# Side chain choices in a minibinder against a DUF930 protein

The target was a DUF930 domain-containing protein from Cohaesibacter, possibly a single domain of it. The site combined a helical surface of hydrophobic and charged side chains with neighboring strands and loops.

Target sequence: MISHTGKLSLVLLLAMASAYPQAALAMSNKMRAWLKDMVPQERMLQVCNMEAMGKLDADRLVDYTFSSPQIGDQTVKAGGAAYRRNGHWYKVSYSCDTSKDQMQVLKLTYKKGDEIPKDKWTQFNLFN

Starting binder, 71 residues: NERIERTLKELINAIRNDGLSAAELRKIYKEFHELLVEAEKKGEITKQEFYMYLDQVLYAIFLAIIRMEQQ

Computed backbone of the complex, before any changes:
């Protein structure tokens, strides 16, 4: 599993560990082209989801696990989301503001919650 | 919803295993999205289920895009 702290990103550049920063893997030119053709609200969900995963150092984030997010024209407020990190699932809530075209995150805040017990994963459609 | 879940399993398998082009992946997204829109309109699925199903297809698609760029 790859740590995504800012200090690790600097080390990766100096160590030549990868030609692709972790954010570039999520937001390649092909990914941007894909996002531009999506329905705007779904585009915004994906852009916010990818940004949140980066901040959480997660390899999966599901926005609808415990409740539906509130979706405005340029905002996502996900109060009942879940993220996966190192093979474990955790509750999370996040708030995300985007640019007018929903292609860029302008602000994202989150609050980590408790680990979700493994015996509850199937009930909430959480997979490893 | 059994019909949508069957379709989803077939689409995820194709996305993972069939070496689909970017154009074929976009066709899958558009067609599955239309299926979900109609199912929600008819009350066959909830809004939460709509996004649960869409998320699973999109996750598979985005992994496929990432794989194509790494090869």
């Amino acid at each position: 599993m790859i740590s995504h702290t800012g200090k690790l990103s600097l080390v990766l550049l100096l160590a030549m560990a990868s030609a692709y920063p972790q954010a570039a893997l999520a937001m390649s030119n092909k990914m941007r082209a894909w996002l531009k053709d999506m329905v705007p609200q779904e585009r915004m969900l994906q852009v916010c989801n990818m940004e949140a995963m980066g901040k959480l150092d997660a390899d999966r984030l599901v926005d609808y696990t415990f409740s539906s997010p509130q979706i405005g024209d340029q905002t996502v407020k996900a109060g009942g989301a879940a993220y996966r990190r190192n093979g474990h699932w955790y509750k999370v809530s996040y708030s995300c503001d985007t640019s007018k075209d929903q292609m860029q995150v302008l602000k994202l805040t989150y609050k980590k919650g408790d680990e979700i017990p493994k015996d509850k994963w199937t009930q909430f459609n959480l997979f490893n | 919803n059994e019909r949508i879940e069957r379709t989803l399993k077939e689409l995820i398998n194709a996305i993972r295993n069939d070496g689909l082009s970017a154009a074929e992946l976009r066709k899958i997204y558009k067609e599955f999205h239309e299926l979900l829109v109609e199912a929600e309109k008819k009350g066959e699925i909830t809004k939460q289920e709509f996004y649960m199903y869409l998320d699973q297809v999109l996750y598979a698609i985005f992994l496929a895009i990432i794989r194509m760029e790494q090869q």

Every structure and binding outcome here came from computation, not experiment.

The binder initially used its second and third helices to cover target M31, W34 and M38, with polar contacts to target residues including D37, E42 and R60. Each trial modified the baseline, meaning the best design so far.

## 1. Positions 30 and 50

K to E at position 30, together with F to Y at position 50, sent computed binding sharply down. Binder Y50 gained a hydrogen bond to target E42, but binder R26 lost its salt bridge to target D37. A new acid near D37 may have been repelled, although neither substitution was tested alone.

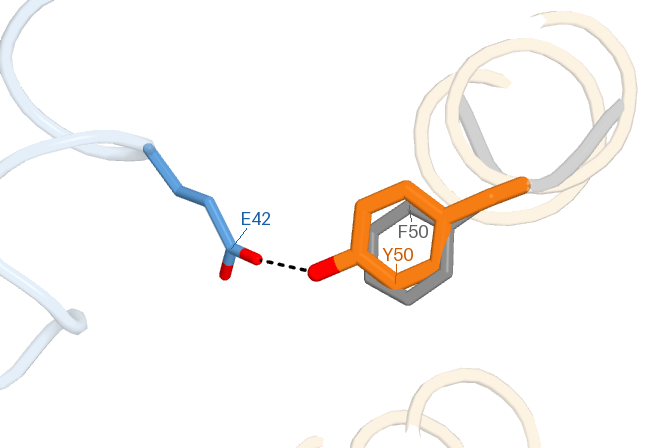
F to Y at position 50 beside target E42, with the old side chain gray, the new one orange and the target blue. The close-ups each come from a single predicted structure, whose polar contacts are dashed; some don't hold up in repeat predictions, and the text doesn't count them.

## 2. Position 66

With I to V at position 66, computed binding went up. On helix 3, isoleucine had only grazed target M31, whereas valine packed against target L25. The smaller side chain may have fitted better, even though binder L58 and F62 lost contact with target Q46. This became the baseline.

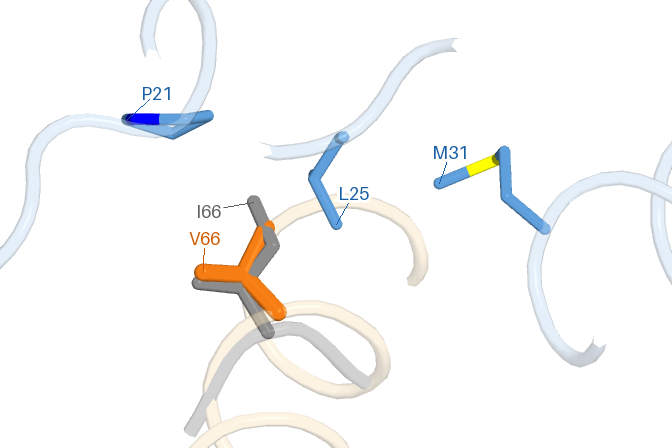
I to V at position 66, with target P21, L25 and M31.

## 3. Position 66

V to W at position 66 brought computed binding down. The indole lay against target Y20 and P21 in place of L25. Contacts formed elsewhere, but binder Y59 lost its hydrogen bond to the target D59 backbone. Together with the isoleucine result, this suggested a preference for less bulk.

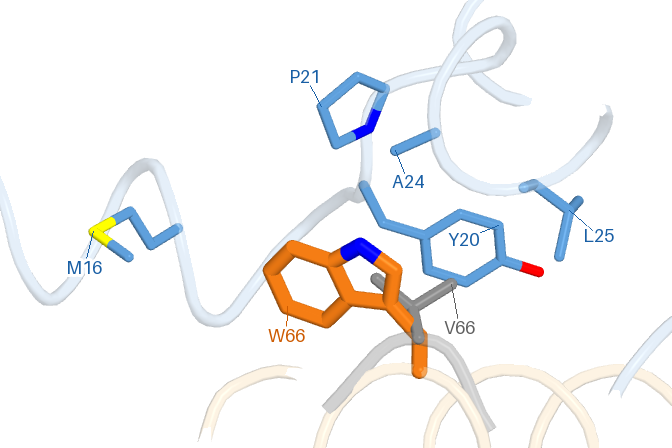
V to W at position 66, with target Y20, P21 and L25.

## 4. Position 33

Computed binding fell steeply after H to F at position 33, on helix 2. Histidine had touched target V39 and hydrogen-bonded to target E42. Phenylalanine packed against both but had no donor for the carboxylate, a likely reason for the drop. Binder Y29 also lost its bond to E42.

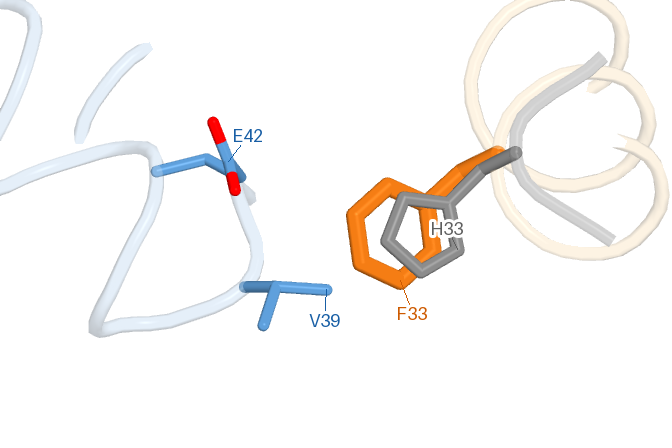
H to F at position 33, beside target V39 and E42.

## 5. Position 29

Y to V at position 29 left computed binding about level. Tyrosine's packing on target W34 and M38 disappeared, as did its hydrogen bonds to target E42 and the V39 backbone. The binder shifted, pairing its R26 with target E42 and its H33 with target Q41, which perhaps compensated. The baseline kept tyrosine.

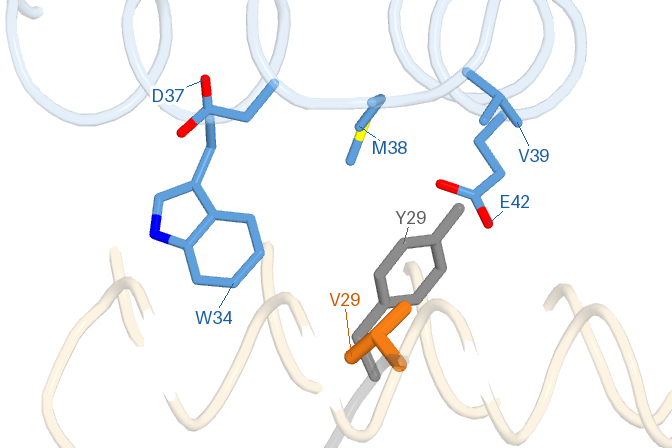
Y to V at position 29, with target W34, M38, V39 and E42.

## 6. Position 29

Y to W at position 29 made little difference to computed binding and was not adopted. Tryptophan preserved the packing against target W34 and M38 without tyrosine's hydrogen bonds, suggesting that those bonds were replaceable.

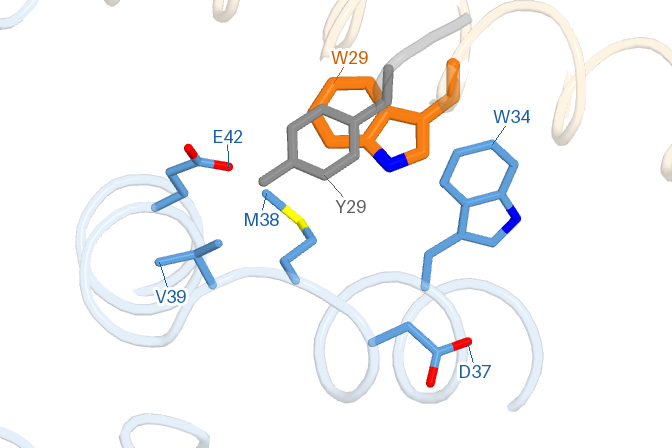
Y to W at position 29, with target W34, M38, V39 and E42.

## 7. Positions 58 and 69

Combining L to M at position 58 with E to D at position 69, both on helix 3, lowered computed binding. Methionine reached target W34 as well as M38. Aspartate traded packing on target S28 and K30 for a hydrogen bond to S28. Its shorter reach may have hurt, but the two effects could not be separated.

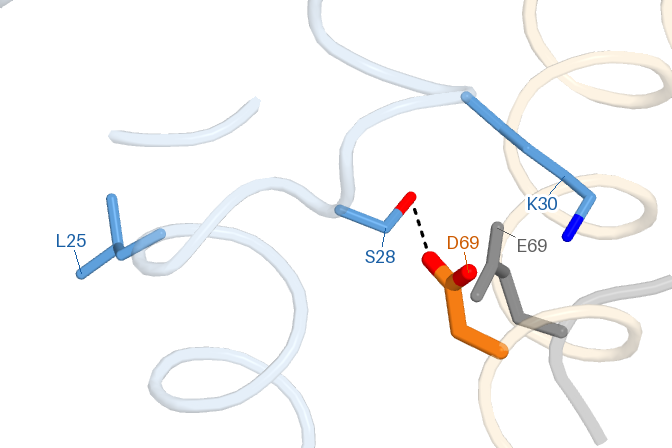
E to D at position 69, near target L25, S28 and K30.

## 8. Position 33

After H to Y at position 33, computed binding went far down. Despite its hydroxyl, tyrosine rested against target V39 and E42 without replacing histidine's hydrogen bond, and binder Y29 lost its own bond to E42. As with phenylalanine, the larger ring seemed a poor partner for this acid.

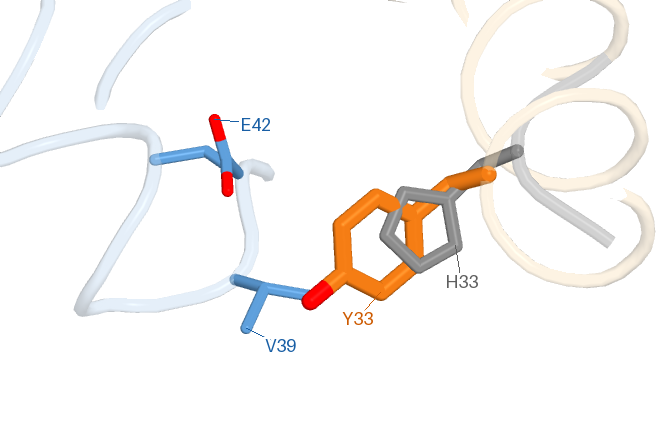
H to Y at position 33, beside target V39 and E42.

## 9. Position 68

M to K at position 68 reduced computed binding. Both side chains, near the end of helix 3, only brushed target K30. Repulsion between the lysines was one possible cause, and the loss of binder Y59's bond to the target D59 backbone was another.

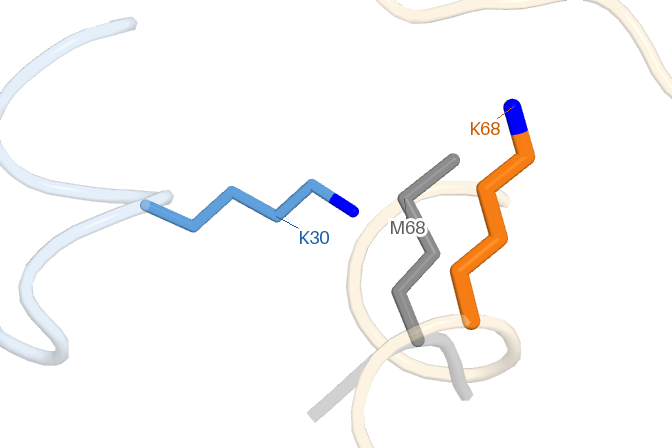
M to K at position 68, near target K30.

## 10. Positions 51 and 66

Y to R at position 51 plus V to I at position 66 drove computed binding down heavily. Arginine formed salt bridges with target E42 and D63 and stayed against Y64, but gave up packing on target L45 and I71. Binder Y29 and H33 lost their bonds to E42, so arginine may have competed with them. Isoleucine also undid the earlier gain at position 66, leaving arginine's share uncertain.

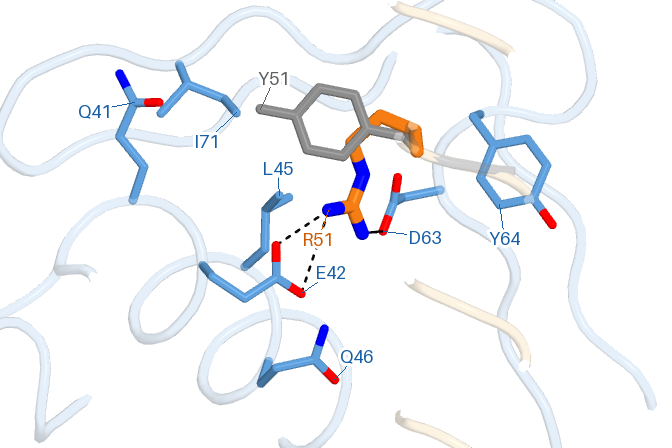
Y to R at position 51, with target E42, L45, D63, Y64 and I71.

## 11. Positions 63 and 69

Computed binding went down with L to M at position 63 and E to D at position 69. Position 63 had no stable target contact either way. Aspartate hydrogen-bonded to target S28 and this time kept its packing on target K30, so the local contacts offered no clear explanation.

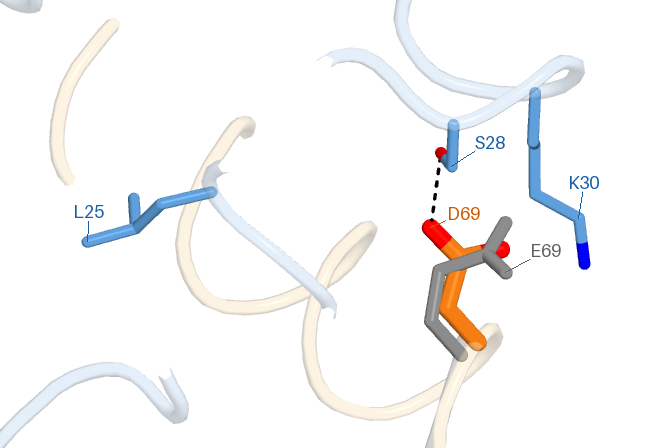
E to D at position 69, with target L25, S28 and K30.

## 12. Position 55

Following D to S at position 55, computed binding held roughly steady. Aspartate, midway along helix 3, had formed a salt bridge with target R60 and touched target Y64, while serine scarcely reached R60. The ion pair may have barely repaid the cost of shedding water. Aspartate stayed in the baseline.

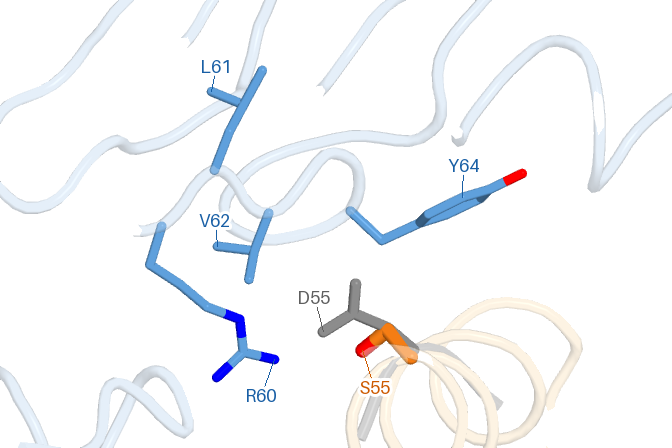
D to S at position 55, near target R60 and Y64.

## 13. Positions 22 and 47

A to M at position 22, with K to S at position 47, raised computed binding. Neither original residue had a lasting target contact. Methionine reached from helix 2 onto target K30 and W34, while serine only skimmed target S68. Extra hydrophobic burial was a plausible cause, though neither substitution was isolated. Both entered the baseline.

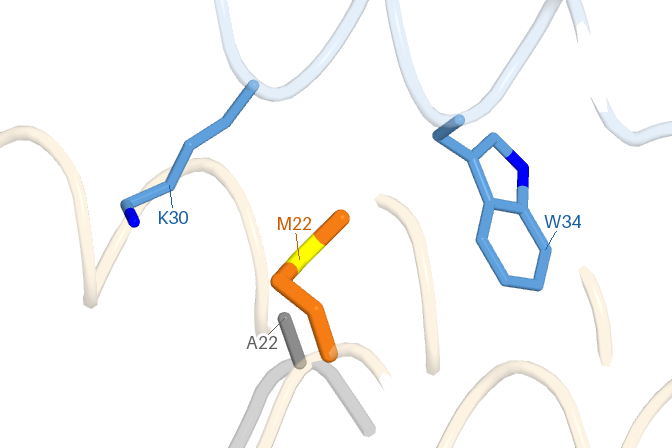
A to M at position 22, with target K30 and W34.

## 14. Position 33

H to R at position 33 moved computed binding up and was carried forward. Arginine retained the packing against target V39 and E42 and replaced the hydrogen bond to E42 with a salt bridge. A flexible, positive donor probably suited that carboxylate better. Binder Y51 and Y59 also gained hydrogen bonds to target Q41 and R84, respectively.

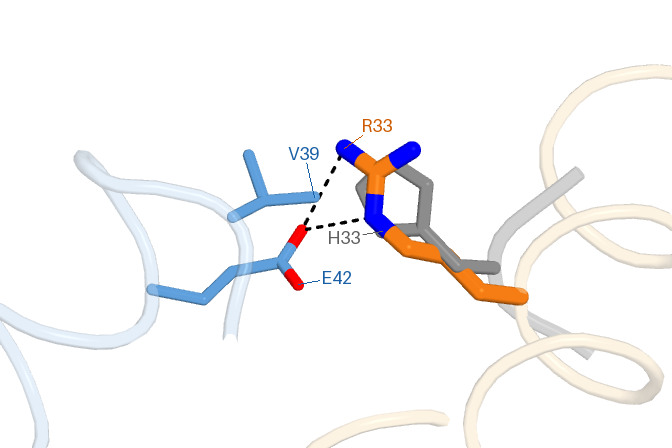
H to R at position 33, beside target V39 and E42.

## 15. Position 33

With R to V at position 33, computed binding plunged. Short, nonpolar valine kept neither the salt bridge to target E42 nor the packing on target V39. The binder shifted and lost hydrogen bonds from its Y29, Y51 and Y59, suggesting that arginine had anchored the wider interface.

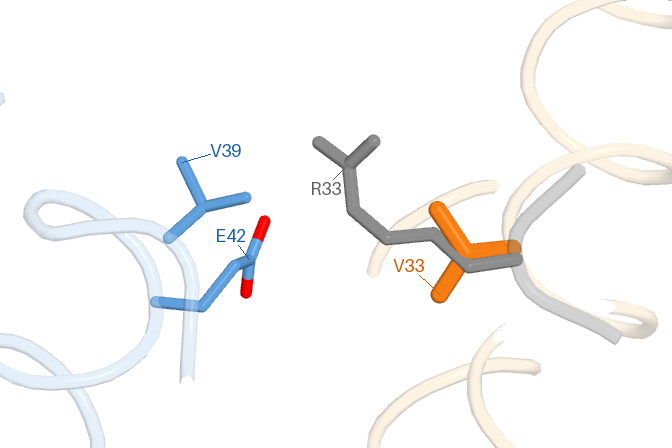
R to V at position 33, with target V39 and E42.

## 16. Position 33

R to L at position 33 also took computed binding far down. Leucine made only glancing contact with target V39 and could not pair with target E42. A larger hydrophobic group than valine was apparently still no replacement for a polar partner.

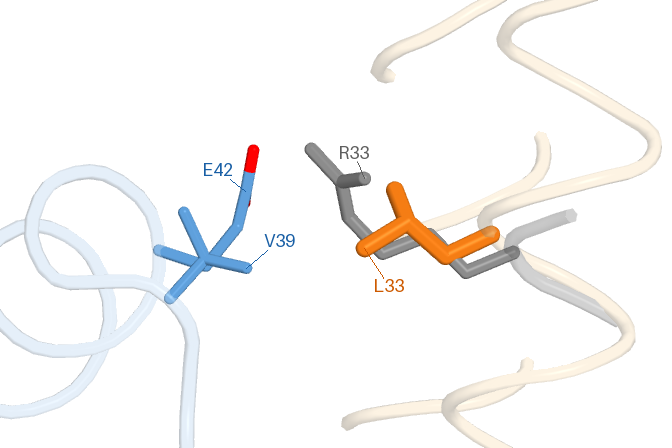
R to L at position 33, with target V39 and E42.

## 17. Position 59

Computed binding declined after Y to E at position 59. Tyrosine had lain against target R60 and hydrogen-bonded to target R84 and the D59 backbone. Glutamate hardly touched R60, and binder D55 lost its salt bridge there. The ring's shape and reach seemed to matter more than opposite charge.

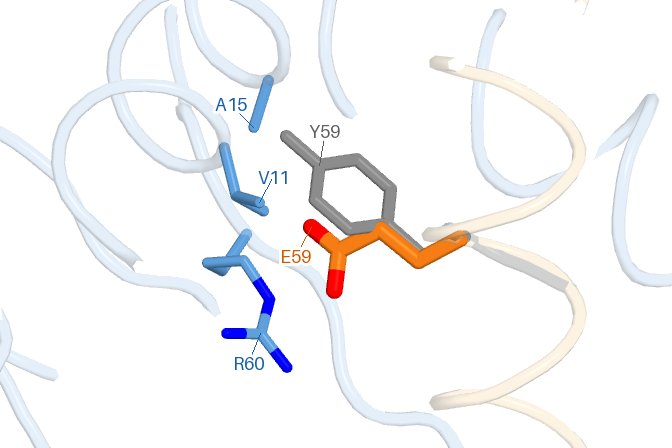
Y to E at position 59, with target V11, A15 and R60.

## 18. Position 68

M to L at position 68 left computed binding essentially unchanged, so methionine stayed. Both packed against target K30, suggesting that either hydrophobic side chain would serve. Binder Y59 lost its bond to target R84 at no evident cost.

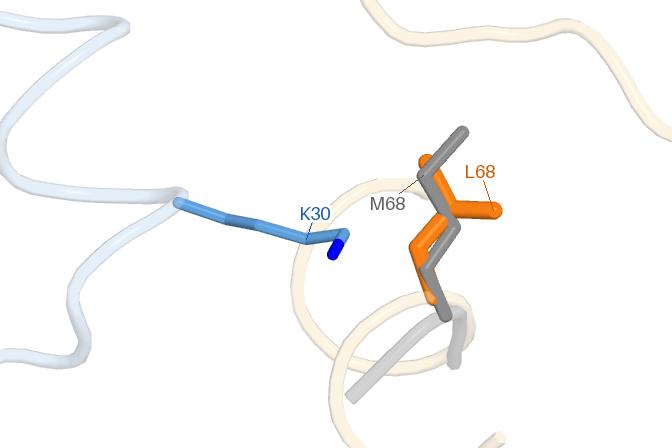
M to L at position 68, beside target K30.

## The final design and what the predictions favored

The best design came from trial 14, with computed binding far above the start. It carried A to M at position 22, H to R at position 33, K to S at position 47 and I to V at position 66.

Final sequence: NERIERTLKELINAIRNDGLSMAELRKIYKEFRELLVEAEKKGEITSQEFYMYLDQVLYAIFLAIVRMEQQ

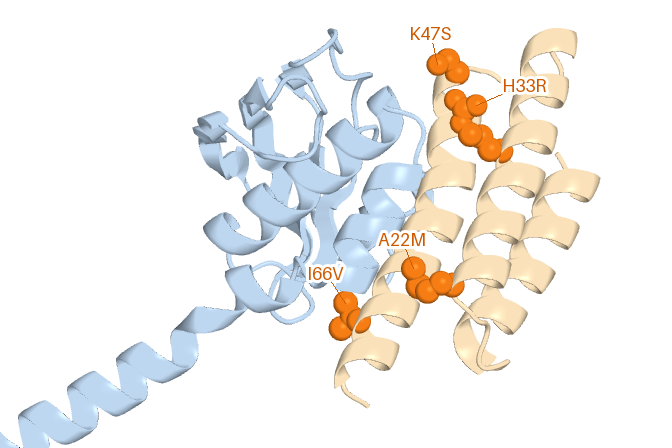
The final complex, with the target pale blue, the binder pale orange and the substituted side chains as orange spheres.

Above all, the predictions favored a partner for target E42 at binder position 33. Arginine did best and histidine next, while phenylalanine, tyrosine, valine and leucine were costly. Around target M31, W34 and M38, the modelled interface used hydrophobic cover from binder M22, Y29, L58, I61, F62 and I65. Tyrosine at position 59 suited the surface around target R60, and compact valine was preferred at 66.

Binder positions 29 and 55 tolerated the replacements tried, and 68 accepted methionine or leucine. The predictions argued against tryptophan at 66, lysine at 68 and glutamate at 59. Glutamate at 30, arginine at 51 and aspartate at 69 also looked worth avoiding, though each was seen only alongside another substitution.